Mutating a minibinder against an Acetobacteraceae nucleotidyl transferase domain

The covered surface of the target, a polymerase nucleotidyl transferase domain-containing protein from Acetobacteraceae, comprised a helical face bearing aromatic side chains, neighboring strands with aspartates and leucines, and several loops. An 81-residue helical minibinder lay across it.

Target sequence: MQTSVSHLLSAVALEKLPALCRAHRVRRLDVFGSAVTDTFDDVRSDIDLLVDFEDLPLAGQADLYFGLHDALRALFGRNVDLLTERSIENPYLRRSIEATRQPLYASP

Starting binder: KFYKRTLLFELLEYILEEMIKNGKISEETAEKIESEFEKLIKEKVDEDEYVDEDIKDSIKEKAKNGDYESALNELKDAINN

Co-folded model of the target and the binder:
């Protein structure tokens, strides 16, 4: 179901998202958490996003994360909470994320 | 705001990249430092903890200016608080 994401994000933002993700070497971007459920406060809540970057050399990886965070906040017009795959180690937290995650972008 | 664990990881990488770029440490040494800090972050910071972005600009500016010890100390303070 894409309904909660659709009413949070404009059609223009969703159209621009793939190019933005490619520019930041994103392999996959998912929305999860309250933005996907019907408990979301759609005006006040931050959007929880999970990013998986392409496998890259060490150089420049932090700039991609910070640049992506800024770009997503500007694109969606609201605060985002950007989580990386490598920062998750608790299996119960991971299962909770998996229960609500929906893809917004995946590289070809 | 940011997921605290994620932000601290990325700030650590930012500092280490600046040090490598400016010839202060080798890539091998950077990997050892990263491993030690990663262990500390995982011990002290919950996966679902958030932090405001104020430390982001402070630490990045210190690293850009070559103040690596000050940047790492601020990062360590953030890990413990």
């Amino acid at each position: 179901m894409q309904t909660s994401v659709s009413h949070l994000l404009s059609a223009v933002a969703l159209e621009k998202l793939p190019a933005l993700c490619r520019a930041h070497r994103v392999r996959r971007l998912d929305v999860f958490g309250s933005a996907v459920t019907d408990t979301f406060d759609d005006v006040r809540s931050d959007i929880d996003l999970l990013v998986d970057f392409e496998d890259l050399p060490l150089a420049g990886q932090a700039d991609l994360y910070f640049g992506l965070h800024d770009a997503l906040r500007a694109l969606f017009g609201r605060n985002v909470d950007l989580l990386t795959e490598r920062s998750i180690e608790n299996p119960y937290l991971r299962r909770s994320i998996e229960a609500t995650r929906q893809p917004l972008y995946a590289s070809p | 705001k940011f997921y605290k664990r994620t932000l601290l990881f990325e700030l650590l990488e930012y500092i280490l990249e600046e040090m490598i770029k400016n010839g202060k440490i080798s890539e091998e040494t950077a990997e050892k430092i990263e491993s030690e800090f990663e262990k500390l972050i995982k011990e002290k910071v919950d996966e679902d903890e958030y932090v405001d972005e104020d430390i982001k600009d402070s630490i990045k500016e210190k690293a850009k200016n070559g103040d690596y010890e000050s940047a790492l100390n601020e990062l360590k303070d953030a890990i413990n608080n």

All structures and binding effects described here were computed, and none was measured at the bench. Each variant was built on and compared with the reference, meaning the best design so far. Mutations always refer to the binder.

Variant 1. T6Q+F9D+L11V probably left the binder holding the target less tightly, by prediction. In helix 1, binder Thr6 had touched target Tyr65 and Thr84 and hydrogen-bonded to Ser87. Binder Leu11 had met target Phe66, while binder Phe9 only grazed target Arg86. The variant could not be placed reliably, so the cause stayed unclear.

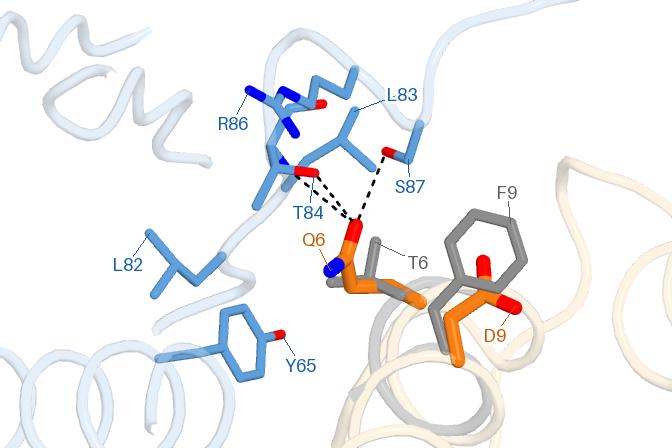
T6Q and F9D near target Tyr65, Thr84, Arg86 and Ser87, with old side chains gray, new ones orange and target residues blue. Here and below, any dashes link polar atoms that lie close in one sampled model; the text counts only contacts that most of the models share.

Variant 2. The predicted affinity of Y14W+E47I trailed that of the reference. Binder Tyr14 had rested against target Ala62, and binder Glu47, in a loop, had hydrogen-bonded to the backbone of target Glu89 and Asn90. Isoleucine cannot make those side-chain bonds, though no dependable complex emerged to test that explanation.

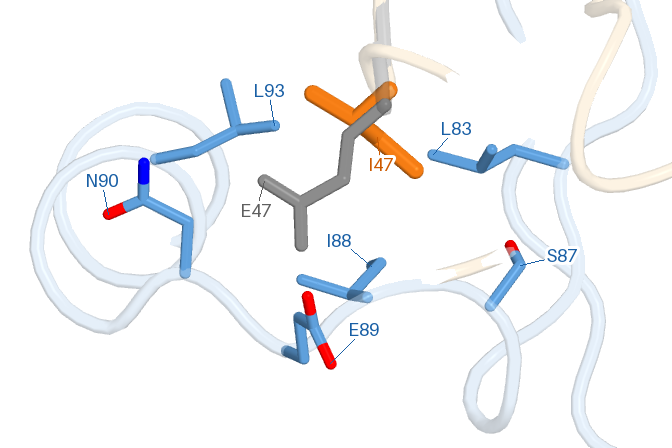
E47I beside target Glu89, Asn90 and Leu93.

Variant 3. Y3V+T6Y+E47H seemed to diminish modelled affinity. Binder Tyr3, in the N-terminal loop, had lain against target Phe32, Asp81 and Leu83 and hydrogen-bonded to Asp48. Valine has less reach, and tyrosine may have crowded binder position 6, but the variant's placement was uncertain.

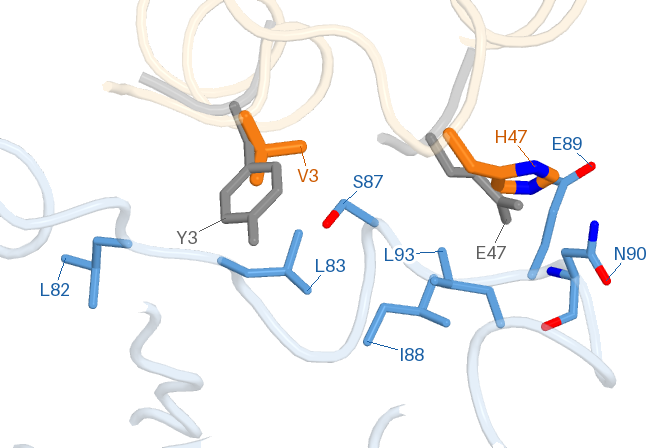
E47H and Y3V laid onto the earlier pose, near target Leu83, Glu89 and Asn90.

Variant 4. E17D probably tightened binding in the model and became the reference. The shorter helix 1 side chain still touched target Ala59 but gave up Leu58 and a hydrogen bond to the Ala59 backbone. Binder Glu34 now reached target Leu58. These exchanges did not clearly explain the gain.

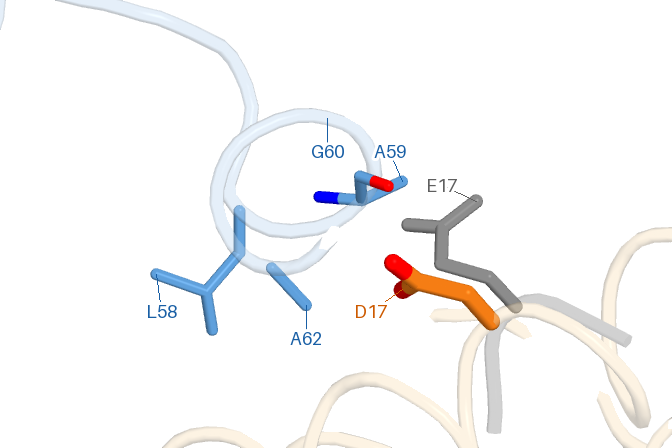
E17D beside target Leu58, Ala59 and Gly60.

Variant 5. The computed affinity of E13Q exceeded that of the reference, and the mutation was kept. In helix 1, glutamine retained target Ala62 but lost Leu58 and the salt bridge to Arg86. Binder Asp17 gained a hydrogen bond to the target Gly60 backbone, while binder Glu34 left target Leu58. The salt bridge was apparently expendable.

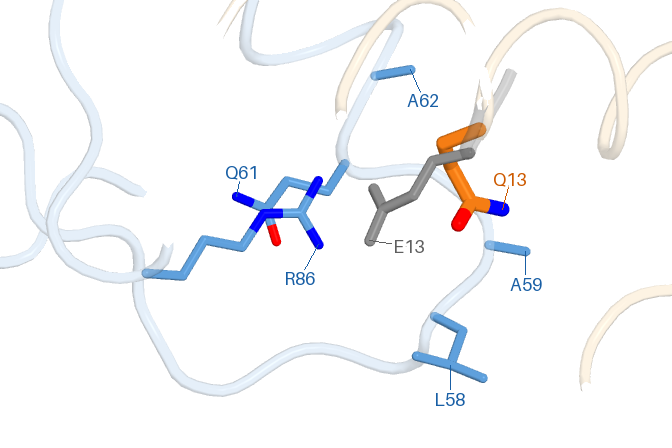
E13Q among target Leu58, Ala62 and Arg86.

Variant 6. Y3S+E43K seemed to diminish predicted affinity sharply, and no trustworthy arrangement was found. Binder Glu43, in helix 2, had made no lasting contact. Suspicion therefore fell on removing the binder's Tyr3 ring from target Phe32 and Leu83, although the charge reversal could also have mattered.

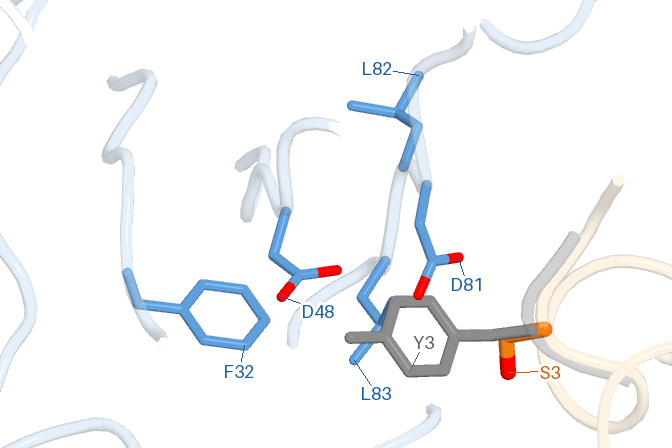
Y3S near target Phe32, Asp48, Asp81 and Leu83.

Variant 7. Y3N+R5Q+E47D probably loosened binding, as modelled. Binder Asn3 kept only target Leu83, and binder Gln5 lost arginine's salt bridge to target Glu89. Binder Asp47 kept the charge but seemed too short to hydrogen-bond to the target's Glu89 and Asn90 backbone. New bonds, including one from binder Lys1 to target Asp46, did not compensate.

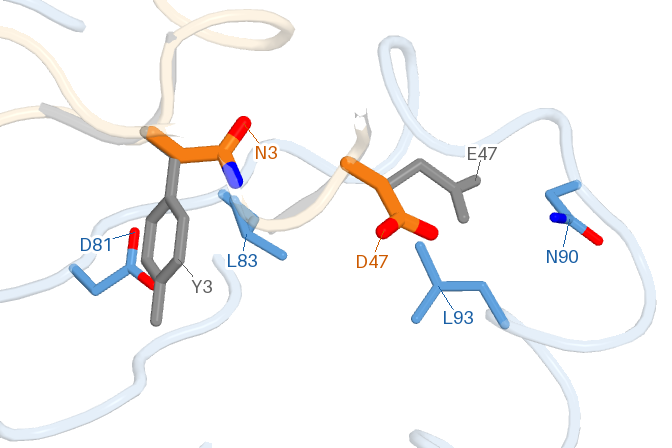
E47D and Y3N near target Asp81, Leu83, Asn90 and Leu93, with the old binder laid onto the new pose.

Variant 8. The expected affinity of Y3F+F9R+Q13E fell far below that of the reference. The mutations removed the hydroxyl that bonded to target Asp48, put a charge where binder Phe9 now met target Ser87, and reversed E13Q. Without a credible model of the complex, their effects could not be separated.

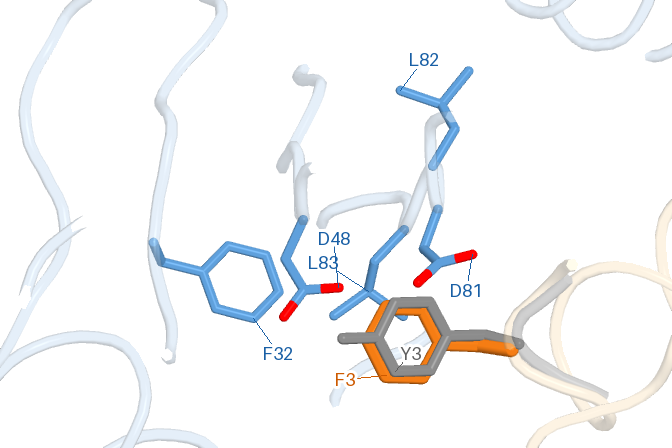
Y3F near target Phe32, Asp48 and Leu83.

Variant 9. F2L+E47Q+E53K seemed to reduce computed affinity, and its binding geometry was unresolved. Binder Phe2 had lain against target Tyr65 and His69, and binder Glu47 had held the target backbone at Glu89 and Asn90. In helix 3, binder Glu53 had paired with target Arg73, which lysine might repel.

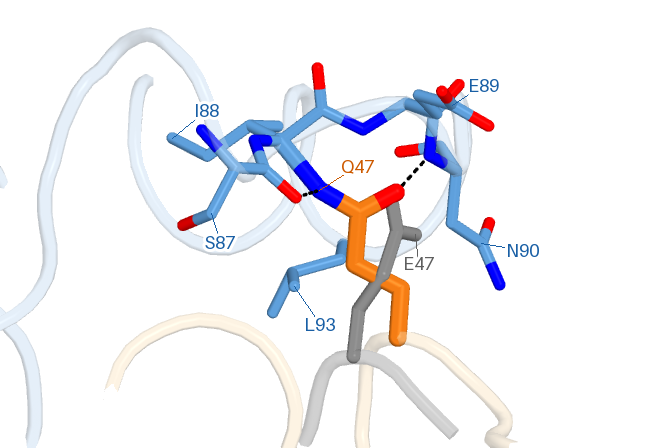
E47Q beside target Glu89, Asn90 and Leu93.

Variant 10. E10M+E18R+K42S probably strengthened binding, by prediction, and all three were carried forward. Binder Met10 gave up a salt bridge to target Arg86 and added Ala62 to its contacts with Tyr65 and Phe66, a patch plausibly suited to a nonpolar chain. Binder Arg18 formed a new salt bridge with target Asp63, while binder Ser42 replaced one to target Glu89 with a hydrogen bond. Binder Glu38 took up target Arg86. No single mutation could be credited.

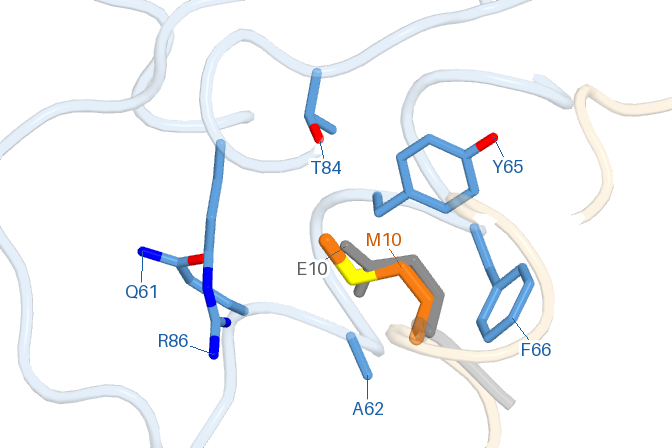
E10M among target Ala62, Tyr65, Phe66 and Arg86.

Variant 11. The modelled affinity of Y3R+L7Q+E47P trailed the reference by a wide margin. Binder Arg3 retained only target Asp81, binder Gln7 merely brushed the target Phe66 that leucine had covered, and binder Pro47 made no lasting contact. Losing nonpolar packing and backbone hydrogen bonds together likely explained the drop.

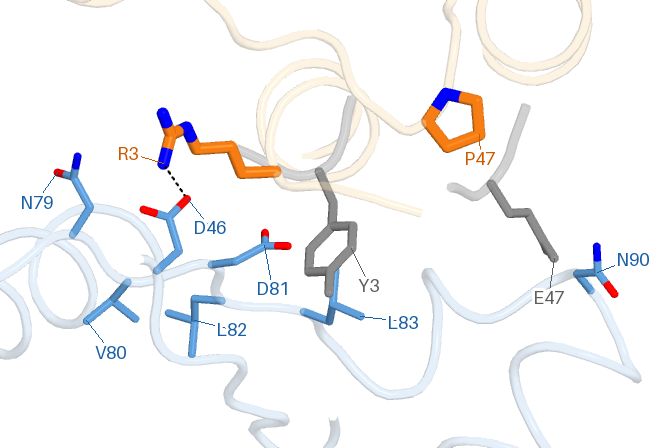
Y3R and E47P near target Asp81, Leu83 and Asn90.

Variant 12. F2Y+D52N seemed to leave predicted affinity intact and was not adopted. Binder Tyr2 preserved the contacts with target Tyr65 and His69 and added a hydrogen bond to His69, without evident benefit. Binder loop position 52 had no steady partner either way.

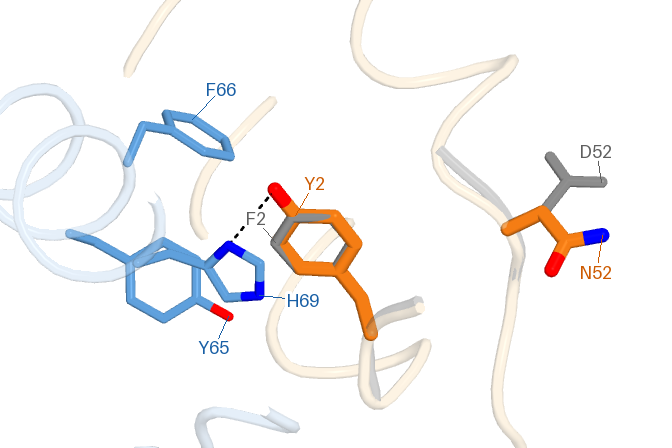
F2Y and D52N, with target Tyr65, Phe66 and His69.

Variant 13. Y3F probably left modelled binding about as tight, and the reference stood. The ring still met target Phe32, Asp81 and Leu83, so the lost hydrogen bond to Asp48 appeared dispensable. This pointed toward F9R or Q13E in variant 8, although that variant had a different reference.

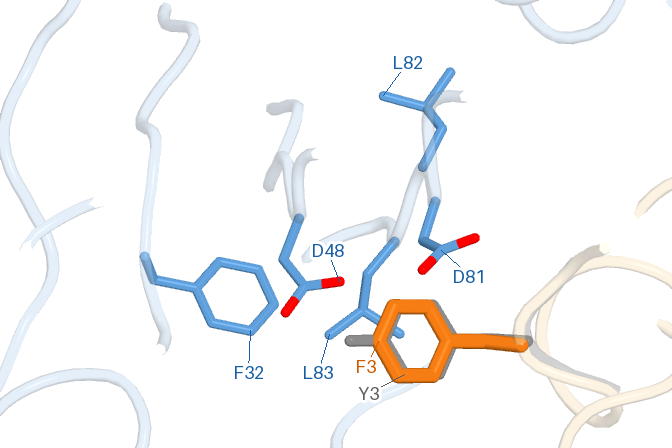
Y3F beside target Phe32, Asp48, Asp81 and Leu83.

Variant 14. The predicted affinity of K1S+F2Y+Y3F exceeded that of the reference, which it replaced. Binder Ser1, like lysine, made only glancing contact, but the rings moved: binder Tyr2 to target Leu83 and Leu93, and binder Phe3 to target His69, Asp81 and Leu82. Binder Lys56 gained a salt bridge with target Asp70. Both ring mutations had appeared in neutral variants, suggesting a role for K1S or the combination.

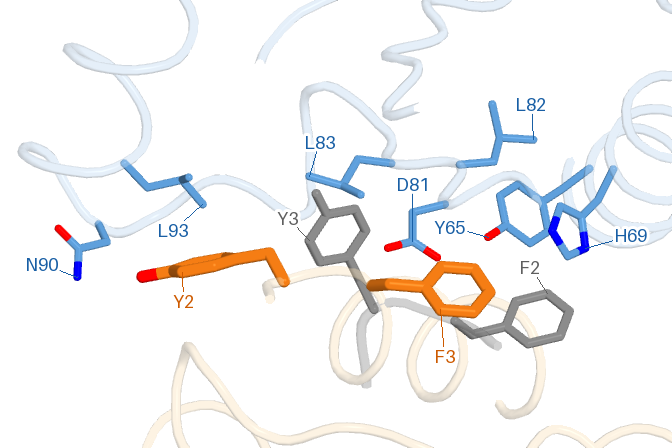
Y3F and F2Y near target Tyr65, His69, Asp81, Leu83 and Leu93.

Variant 15. R18V seemed to preserve computed affinity and was not kept. Valine in helix 1 lost the salt bridge to target Asp63, and binder Arg5 and Ser42 released target Glu89, while binder Met10 regained target Ala62. The Asp63 pairing therefore looked optional.

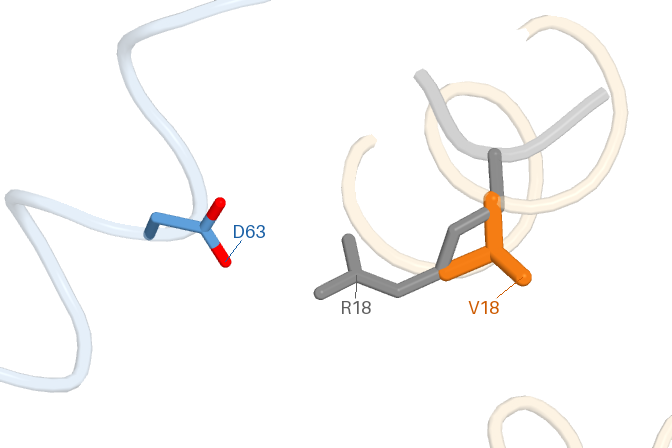
R18V near target Asp63.

Variant 16. F9R+Y14L+R18F probably weakened binding greatly, as computed. Binder Arg9 bonded to the target Ser87 backbone and paired with Glu89, but binder Leu14 kept only target Ala62, losing Phe66, and binder Phe18 lacked the bridge to target Asp63. Binder Lys60 also left target Phe66. As the bridge had looked optional, uncovering Phe66 or replacing binder Phe9 seemed likelier causes.

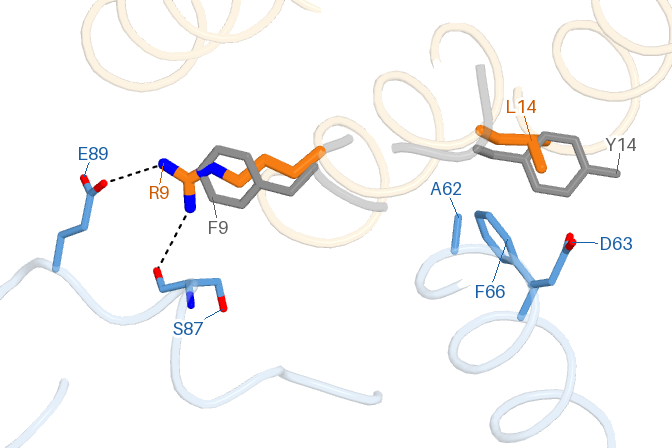
Y14L and F9R near target Ala62, Phe66, Ser87 and Glu89.

Variant 17. The expected affinity of F3H roughly equaled that of the reference, which was retained. Histidine touched target Leu83 instead of His69, Asp81 and Leu82. Binder Tyr2 returned to target Tyr65 and His69, and binder Ser1 hydrogen-bonded to target Asp46. A smaller, more polar ring was apparently acceptable.

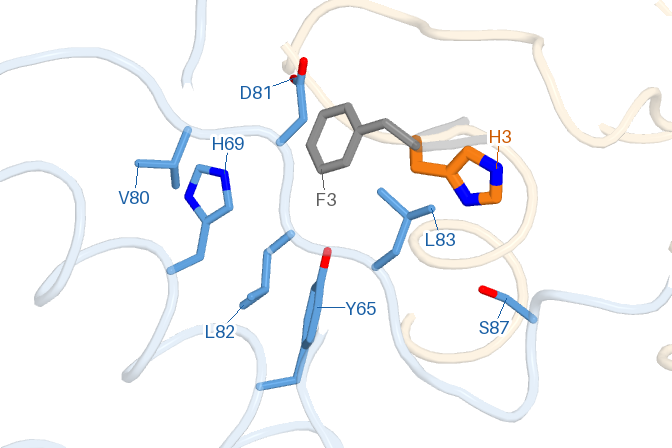
F3H near target His69, Asp81, Leu82 and Leu83.

Variant 18. F3L seemed to diminish modelled affinity. Leucine also met target Leu83, with much the same rearrangement as histidine, but binder Thr6 lost its own Leu83 contact. The contacts differed little, yet the comparison suggested that a flat ring suited this site better than a branched chain.

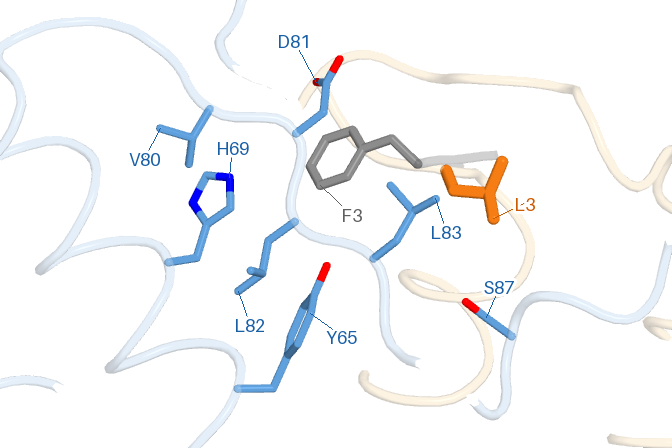
F3L near target His69, Asp81, Leu82 and Leu83.

Variant 19. E34R+K60M probably tightened predicted binding and was adopted. In helix 2, binder Arg34 traded a salt bridge with target Arg86 for contact with Leu58, despite lying near Arg86's like charge. In helix 3, binder Met60 met target Phe66 as lysine had, but without a charge. Binder Ser1 bonded to target Asp46, while binder Lys56 lost target Asp70. Better nonpolar packing may have helped, but neither mutation was tested alone.

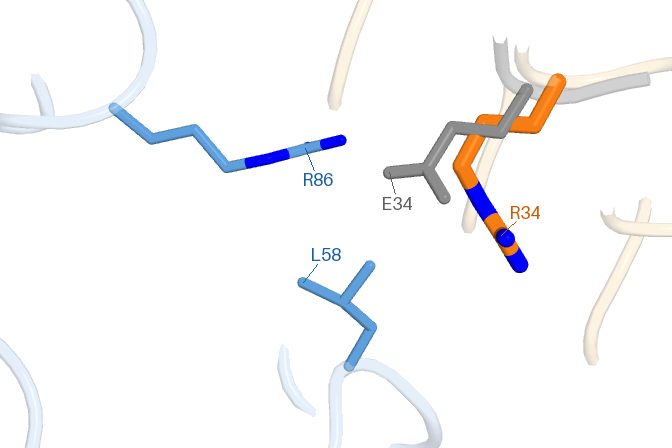
E34R beside target Leu58 and Arg86.

Variant 19 was the best design overall, with a confidently modelled interface and far better predicted binding than the start.

Final binder: SYFKRTLLFMLLQYILDRMIKNGKISEETAEKIRSEFEKLISEKVDEDEYVDEDIKDSIMEKAKNGDYESALNELKDAINN

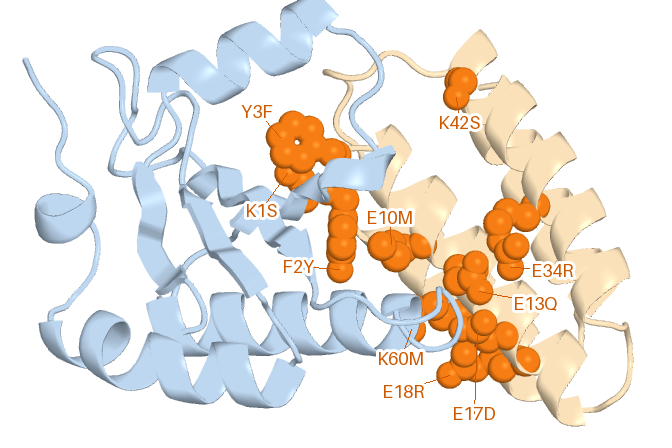
The final complex, with the target pale blue, the binder pale orange and side chains differing from the start as orange spheres.

The predictions favored nonpolar cover over target Ala62, Tyr65 and Phe66, supplied by binder Leu7, Met10, Leu11, Tyr14 and Met60. They favored a ring at binder position 3, where phenylalanine, tyrosine or histidine served. In the final model, binder Phe3 lay against target Phe32, Asp81 and Leu83, and binder Tyr2 against target Tyr65 and His69. Single mutations supported the shorter Asp17 and neutral Gln13 on the binder.

Binder Thr6 and Phe9, beside target Ser87, and binder Glu47, bonded to the target's Glu89 and Asn90 backbone, looked worth preserving. Every variant replacing them fared worse, though each carried other mutations. The predictions argued against removing the ring at position 3, thinning the cover on target Phe66, or prizing salt bridges for their own sake, since several were lost without a net cost.